The binder covers a patch on a hydrolase from Actinomycetes, formed by a loop, the face of a helix and neighbouring strands. It is a nanobody, with three variable loops (CDR1, CDR2 and CDR3) on a supporting framework. Nothing here is measured: all structures and effects on binding are predicted by a model.

Target sequence: MVTEALAEHVARWAELFSSGDAAGLDQLYEDGGVLVPVPGHPVTGPERSAANTYLLSHGVPMEARVRRCYAAGDIALLVVDWSLKGTGHDGTEIDMSGTATDVLRLGADGRWRYVIDNPAGVA

Starting binder: EVQLVESGGGLVQAGGSLRLSCVASGITFDSFMNAWYRQPPGNERDWVATIMGSYTSYADSVKGRFTVSRDNAKNTLYLQMNSLEPEDTATYYCWDMKYKIWGQGTLVTVSS

Structure prediction before any mutation:
């Protein structure tokens, strides 16, 4: 079911992030897939990987839950509540949360991938 | 109370330089993302630069002229602006990703 598959994608992303698997995270994006780590600055490719690697390097687990999913054919818009809470490897206290607005596309291989990963959402 | 306070703006001739500072209080600029934005008169707030750890990134319009840096011991974010142009005239804001807060801004006016 489309909703279940998209929820599984988000859960997989959070699991890979929490385990520190930056290469695994990259597999969940289209090659040209966009991350918006700060409002107004979309990044792709190596810059996207660097941003995700920086955040996961703190070793703090990510929680994510799909609040809403809207699918139209092979395109889906997700509203995802996420949180990042804990003490990082360097002793930094991390307590961040937000609501993402993400766009995914179903590939010919039957897998959904991020086209736009926008963790700040409308903020 | 959590605050960001920008300073270092002013009037400068085209070709000149300014260094902006953003001091945080009630929070720490430790290992998180920070960014500079600017709002030209009558326009929306535009992204200028991001720093995350040792990685920095810049808007195309400022690449090679602006440098973002952070001194965690002083809890201060900096923007060094060189070779200023009239198009750089704006109110400059710092932004903290962890708390999702803005400063009040510092005005930079570049005269020709």
């Amino acid at each position: 079911m489309v909703t279940e598959a998209l929820a599984e994608h988000v859960a997989r992303w959070a699991e890979l992030f929490s385990s520190g698997d930056a290469a695994g995270l990259d597999q969940l994006y289209e090659d040209g897939g966009v991350l918006v780590p700060v409002p107004g600055h979309p990044v792709t490719g190596p810059e996207r990987s660097a941003a995700n690697t920086y955040l996961l390097s703190h070793g703090v687990p990510m929680e994510a839950r799909v609040r809403r999913c809207y699918a139209a054919g092979d395109i889906a818009l997700l509203v995802v509540d996420w949180s990042l809470k804990g003490t990082g490897h360097d002793g930094t206290e991390i307590d961040m949360s937000g609501t993402a607005t993400d766009v995914l596309r179903l590939g010919a291989d039957g897998r959904w991938r991020y086209v736009i990963d926008n963790p700040a959402g409308v903020a | 109370e959590v605050q960001l306070v920008e300073s270092g703006g002013g009037l400068v001739q085209a070709g000149g330089s300014l260094r902006l500072s953003c001091v945080a209080s009630g929070i720490t600029f430790d290992s998180f993302m920070n960014a500079w934005y600017r709002q030209p008169p009558g326009n929306e707030r535009d992204w200028v630069a991001t720093i995350m750890g040792s990685y920095t990134s810049y808007a195309d319009s400022v690449k090679g002229r602006f440098t973002v840096s952070r001194d965690n011991a002083k809890n201060t974010l900096y923007l060094q602006m060189n070779s200023l142009e009239p198009e750089d005239t704006a109110t400059y804001y710092c932004w903290d990703m962890k708390y999702k807060i803005w400063g009040q801004g510092t005005l930079v006016t570049v005269s020709s």

Residues are numbered sequentially along each chain, not by an antibody scheme. Every substitution is in the binder, and each trial is compared with the current lead, the best design so far.

## Trial 1: position 32

Is p.Phe32Gln expected to enhance or reduce affinity?

Prediction: Neither. In CDR1, Phe32 rests against target Ile94 and Met96. The polar glutamine only grazes Met96, and binder Met97 loses contact with that residue too. These losses do not explain the level result. The starting design remains the current lead.

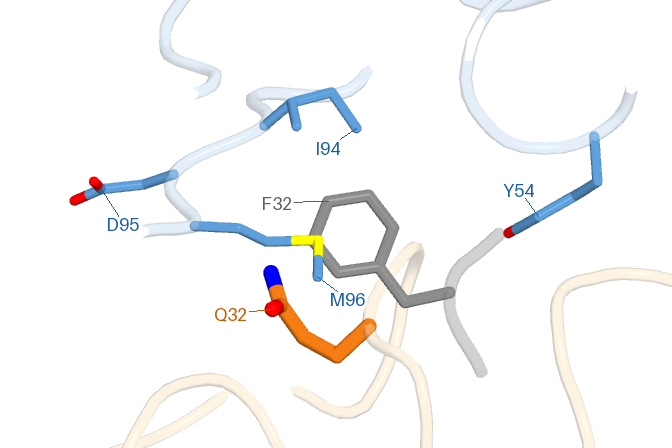
The p.Phe32Gln site near target Ile94 and Met96, with the old side chain gray, the new one orange and target residues blue. Here and below, any dashes link polar atoms that lie close in one sampled model; the text counts only contacts that most of the models share.

## Trial 2: position 55

What is the binding consequence of p.Tyr55Trp?

Prediction: Greatly enhanced binding. In CDR2, Tyr55 lies against target Glu47, whereas tryptophan reaches target His41, Ala51 and Tyr54. Its broader ring probably covers more of the surface between loop and helix. Binder Phe32 and Ala35 also gain packing, and the backbone of binder Ser54 hydrogen-bonds to target Tyr54. This becomes the current lead.

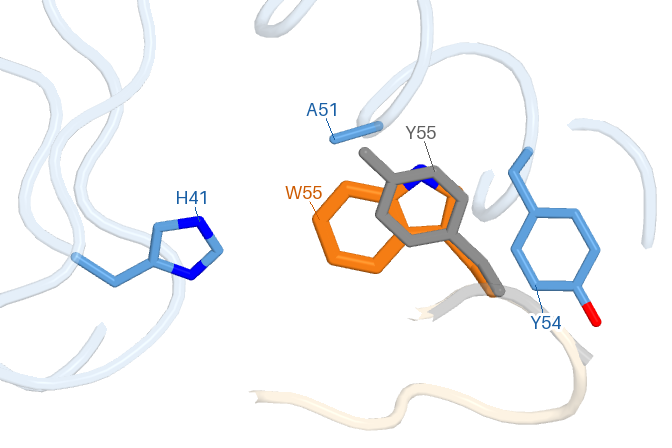
The p.Tyr55Trp site with target His41, Ala51 and Tyr54, the old binder laid onto the new pose.

## Trial 3: positions 29 and 97

Is the version with p.Phe29Lys and p.Met97Gln a better binder than the current lead?

Prediction: Yes, it is better. Neither residue at CDR1 position 29 holds a steady contact. In CDR3, Met97 touches target Trp82, Met96, Pro119 and Ala120; glutamine keeps Met96 and hydrogen-bonds to the target Pro37 backbone. Binder Trp55 gains packing while Phe32 and Met33 lose some. The hydrogen bond may help, but neither substitution is isolated. Both are carried forward.

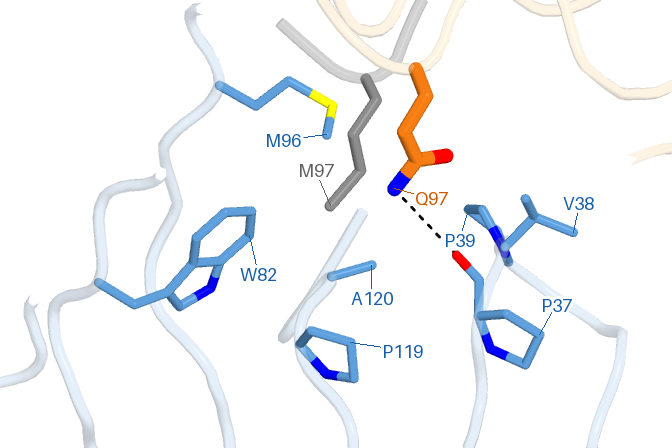
The p.Met97Gln site with target Pro37, Trp82, Met96, Pro119 and Ala120.

## Trial 4: positions 50 and 57

Is the variant with p.Thr50Leu and p.Ser57Pro stronger or weaker than the current lead?

Prediction: Weaker. In CDR2, Thr50 and Ser57 both hydrogen-bond to target His41, and Ser57 also to target Glu47. Neither replacement has a hydroxyl: leucine packs against target Pro37 and Val38, while proline merely brushes His41 and Glu47. Losing this polar network plausibly costs binding, and the pair is dropped.

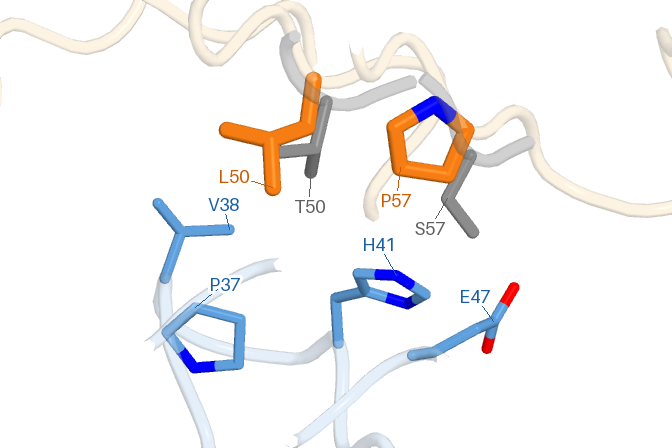
The p.Thr50Leu and p.Ser57Pro sites with target Pro37, Val38, His41 and Glu47.

## Trial 5: positions 32 and 35

With p.Phe32Leu and p.Ala35Val, does binding drop?

Prediction: Yes, it drops steeply. In CDR1, leucine trades the contacts of Phe32 with target Tyr54 and Met96 for Ile94. Valine, like Ala35, touches target Val38. Binder Thr50 and Trp55 both lose target His41, suggesting that the changed shapes unsettle the fit nearby. Neither substitution is kept.

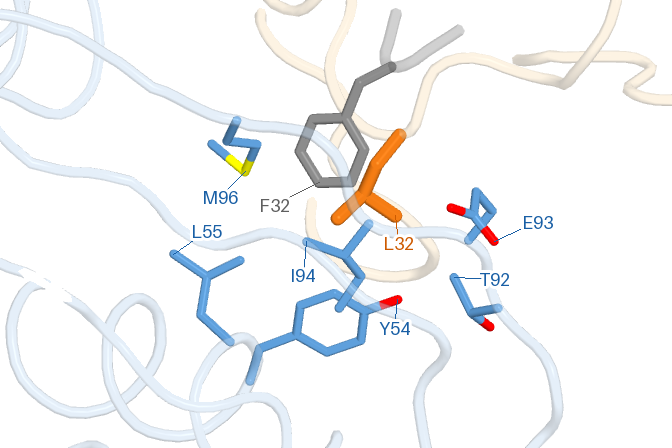
The p.Phe32Leu site with target Tyr54, Ile94 and Met96.

## Trial 6: positions 97 and 100

Do p.Gln97Val and p.Lys100Arg together enhance affinity over the current lead?

Prediction: No, it is diminished. In CDR3, valine still touches target Met96, but its side chain cannot make the hydrogen bond to the target Pro37 backbone. Arginine preserves the bond from Lys100 to the target Ser97 backbone. Binder Ser57 also loses its bond to target Glu47. The missing bonds may explain the decline, and the current lead stands.

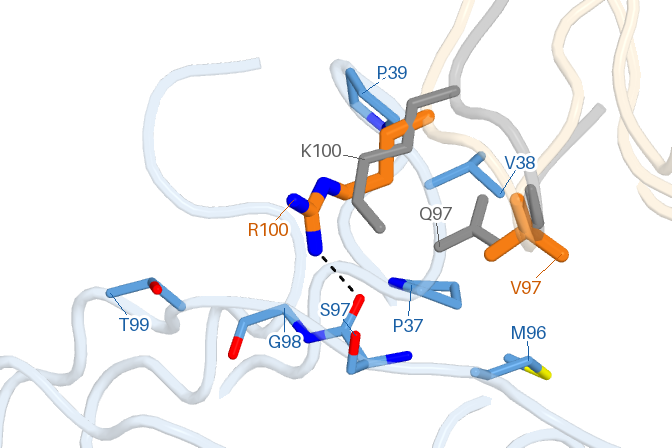
The p.Gln97Val and p.Lys100Arg sites with target Pro37, Met96 and Ser97.

## Trial 7: positions 95 and 97

Are p.Trp95Arg and p.Gln97Tyr together expected to enhance or reduce affinity?

Prediction: They are expected to reduce it greatly. Trp95 in CDR3 covers target Val38 and Pro39, where the charged arginine finds no steady contact. Tyr97 takes over that nonpolar patch but gives up the glutamine's contacts with target Pro37 and Met96. Binder Lys98 also loses target Asp95. The new ring apparently cannot compensate, and both are discarded.

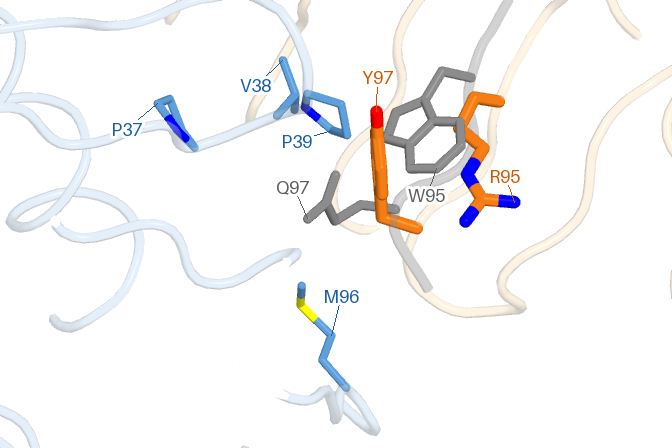
The p.Trp95Arg and p.Gln97Tyr sites with target Pro37, Val38, Pro39 and Met96.

## Trial 8: positions 55 and 95

What do p.Trp55Lys and p.Trp95Leu mean for binding?

Prediction: Greatly reduced binding. In the current lead, Trp55 spans target His41, Val43, Glu47, Ala50 and Ala51, while Trp95 covers target Val38 and Pro39. The variant cannot be placed reliably on the target, so its contacts are unknown. Removing both large rings may leave too little packing. The current lead is retained.

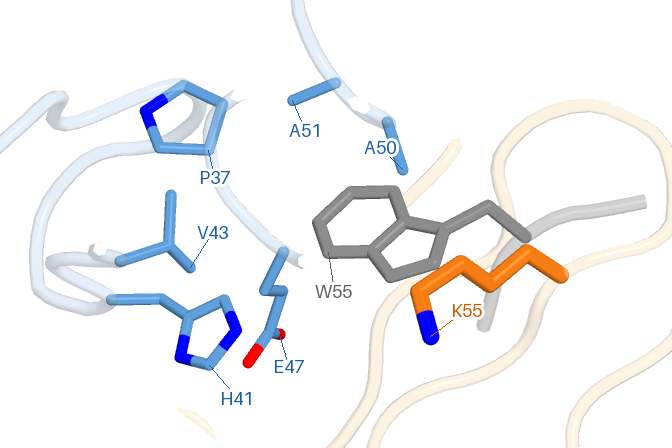
The p.Trp55Lys site with target His41, Val43, Glu47, Ala50 and Ala51.

## Trial 9: positions 55 and 97

Do p.Trp55Tyr and p.Gln97Met make a better binder?

Prediction: No, a poorer one. Both restore starting residues. Tyrosine hydrogen-bonds to target Glu47 and touches Ala50, but misses His41, Val43 and Ala51. Methionine packs against target Leu55 and Met96, without the bond to Pro37. Binder Thr50 also loses target His41. The result agrees with trial 2, and neither reversal is kept.

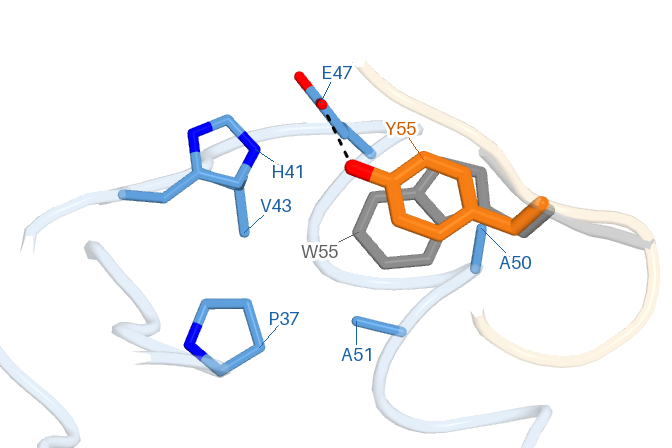
The p.Trp55Tyr site with target His41, Val43, Glu47, Ala50 and Ala51.

## Trial 10: positions 52 and 55

Is the variant with p.Met52Leu and p.Trp55Lys stronger or weaker?

Prediction: Much weaker. In CDR2, leucine keeps the contacts of Met52 with target Ala51 and Tyr54. Lysine, however, holds none of the tryptophan's contacts, and binder Trp47 and Thr50 lose contacts with the target loop. The slender, flexible lysine is the likelier cause, although it is not tested alone. The current lead stays.

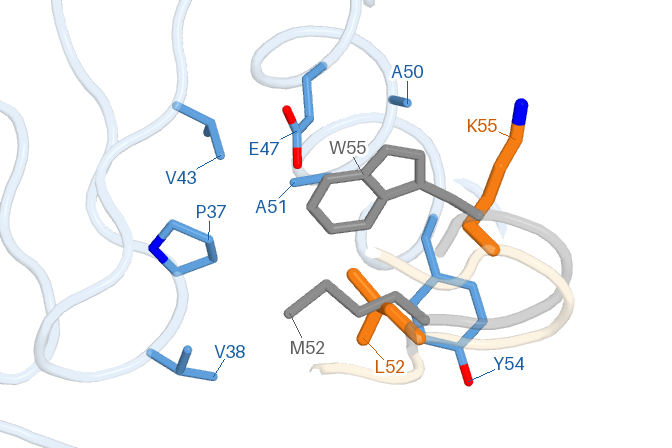
The p.Met52Leu and p.Trp55Lys sites with target Glu47, Ala50, Ala51 and Tyr54.

## Trial 11: positions 30 and 33

With p.Asp30Pro and p.Met33Thr, does binding drop?

Prediction: No, it climbs. Neither original CDR1 residue has a steady contact in the current lead. Proline has none either, and threonine just skims target Val38 and Met96. Elsewhere, binder Lys29 gains a salt bridge to target Glu93 and Phe32 regains target Thr92 and Ile94, while binder Met52 and Trp55 shed some packing. A stiffer or reshaped CDR1 may sit better against the strand. Both substitutions enter the current lead.

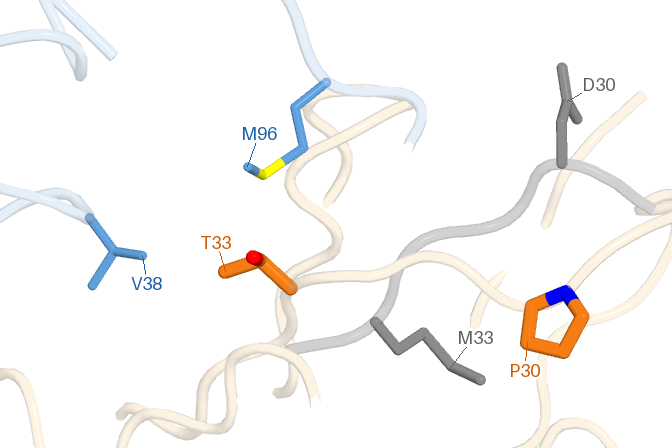
The p.Asp30Pro and p.Met33Thr sites with target Val38 and Met96, the old binder laid onto the new pose.

## Trial 12: positions 29 and 54

Do p.Lys29Phe and p.Ser54Lys enhance affinity?

Prediction: No, it is comparable. Phenylalanine gives up the salt bridge to target Glu93. In CDR2, lysine replaces the side-chain hydrogen bond from Ser54 to target Tyr54 with packing, while the backbone bond survives. Neither original side chain appears essential. The current lead is unchanged.

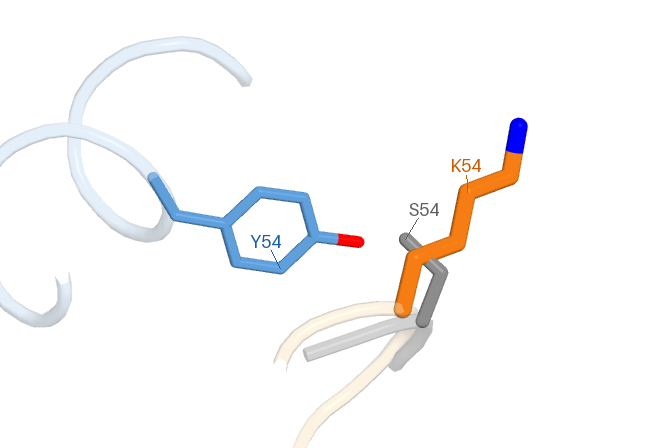
The p.Ser54Lys site with target Tyr54.

## Trial 13: position 53

Is p.Gly53Leu expected to enhance or reduce affinity?

Prediction: It is expected to reduce it sharply. Gly53 in CDR2 only brushes target Tyr54, whereas leucine presses against target Tyr54, His58 and Thr92. Binder Phe32 loses Thr92, and binder Met52 loses target Leu55. The added bulk probably displaces its neighbours or strains a backbone shape that suits glycine. Glycine stays.

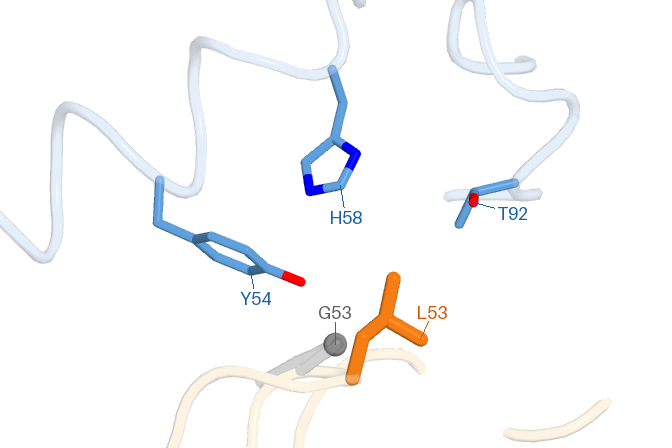
The p.Gly53Leu site with target Tyr54, His58 and Thr92.

## Trial 14: positions 29 and 98

What is the binding consequence of p.Lys29Ser with p.Lys98Arg?

Prediction: Essentially unaltered binding. Serine loses the salt bridge to target Glu93, which again seems dispensable. In CDR3, arginine keeps both the packing and the salt bridge that Lys98 makes with target Asp95, so either positive side chain seems suitable. Neither substitution is adopted.

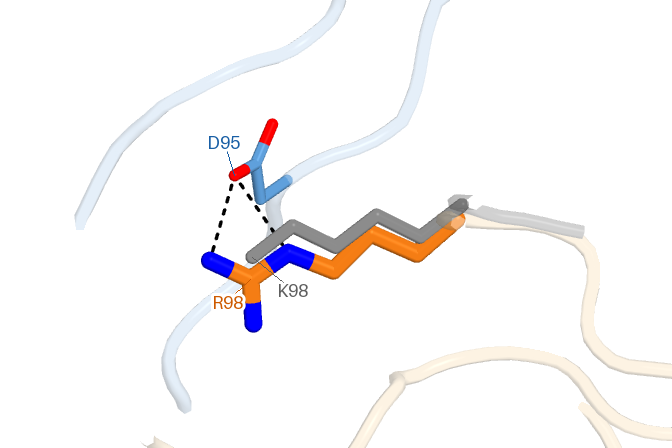
The p.Lys98Arg site with target Asp95.

## Trial 15: positions 54 and 55

Is the version with p.Ser54His and p.Trp55Arg a better binder?

Prediction: No, it is on par with the current lead, which stays. Histidine retains only the backbone bond to target Tyr54. Arginine keeps the tryptophan's packing against target Ala51 and Tyr54 but loses His41, as does binder Thr50. Its flat guanidinium group may stand in for a ring in a way lysine cannot, though the lysine variants come from an earlier lead.

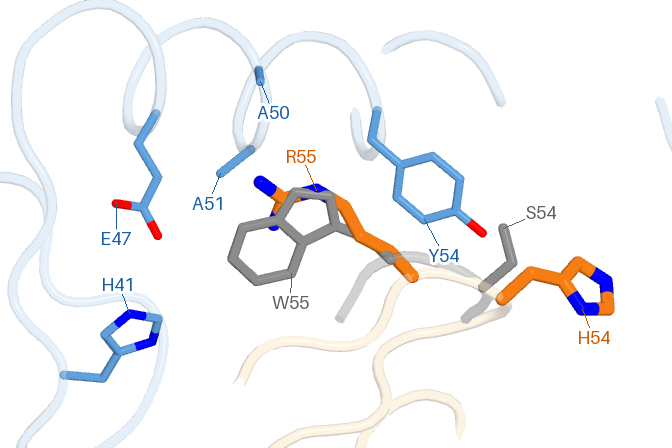
The p.Ser54His and p.Trp55Arg sites with target His41, Ala51 and Tyr54.

## Trial 16: positions 29 and 50

Is the variant with p.Lys29Leu and p.Thr50Met stronger or weaker?

Prediction: Neither, it is about level. Leucine hardly reaches target Glu93. Methionine loses the threonine's hydrogen bond to target His41, but still packs against His41 and Val38 and adds Pro37. That bond therefore seems replaceable, which suggests that Pro57 or leucine's shape matters more in trial 4. The current lead holds.

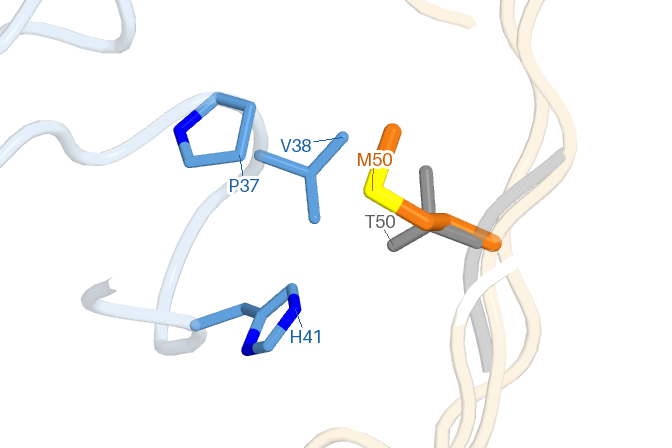
The p.Thr50Met site with target Pro37, Val38 and His41.

## Trial 17: positions 57 and 95

With p.Ser57Lys and p.Trp95Tyr, does binding drop?

Prediction: Yes, it drops a long way. Lysine exchanges the serine's hydrogen bonds to target His41 and Glu47 for a salt bridge to Glu47. The smaller ring of tyrosine keeps target Pro39 but loses Val38, and binder Gln97 loses target Met96. The salt bridge apparently cannot offset these losses, and neither substitution is kept.

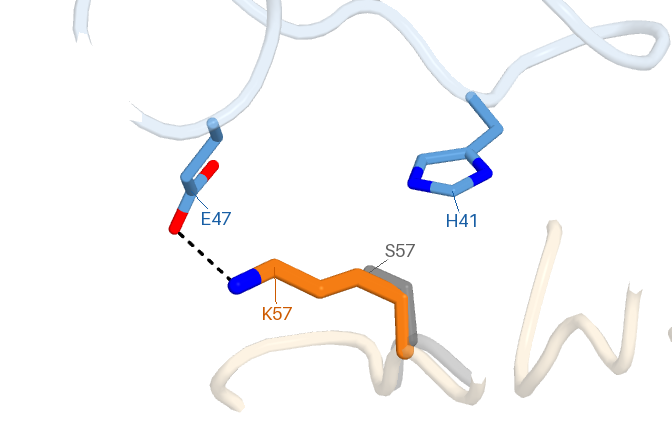
The p.Ser57Lys site with target His41 and Glu47.

## The final design and the target's preferences

The best design comes from trial 11 and carries p.Phe29Lys, p.Asp30Pro, p.Met33Thr, p.Tyr55Trp and p.Met97Gln. It is predicted to bind far better than the starting design, with a confidently modelled interface.

Final binder: EVQLVESGGGLVQAGGSLRLSCVASGITKPSFTNAWYRQPPGNERDWVATIMGSWTSYADSVKGRFTVSRDNAKNTLYLQMNSLEPEDTATYYCWDQKYKIWGQGTLVTVSS

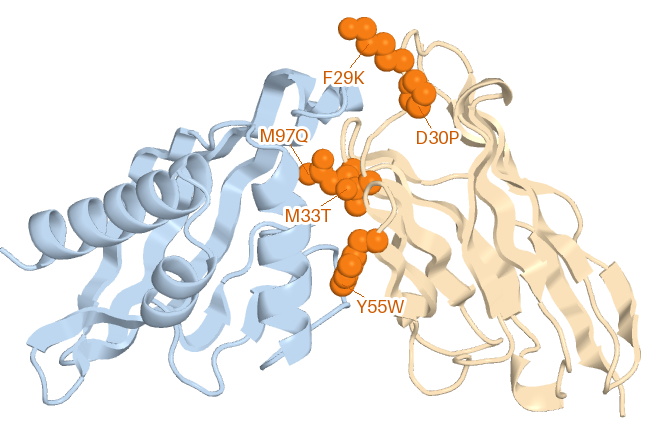
The final complex, with the target pale blue, the binder pale orange and side chains that differ from the start as orange spheres.

The predictions favor broad, flat side chains at two binder positions. Trp55, against target His41, Ala51 and Tyr54, gives the only isolated gain, although arginine is tolerated alongside His54. Trp95 covers target Val38 and Pro39, and every variant replacing it fares far worse, though always with a second substitution. Framework Tyr37 and Trp47, never varied, also contact this target loop.

Around them, the predictions favor a small hydrogen-bonding Ser57 by target His41 and Glu47, and Gln97 against target Met96, now bonding to the target Ser97 backbone. They also support keeping Pro30 with Thr33, and Phe32 between the target's helix and strand, although glutamine at 32 is tolerated in the starting design. Lysine or arginine serves at 98, opposite target Asp95, and positions 29 and 54 accept varied side chains.

The predictions argue against bulk at 53 and, less cleanly, against lysine at 55, replacing Ser57 or Trp95, and pairing Leu32 with Val35. They favor added contacts only where the neighbouring residues keep their fit.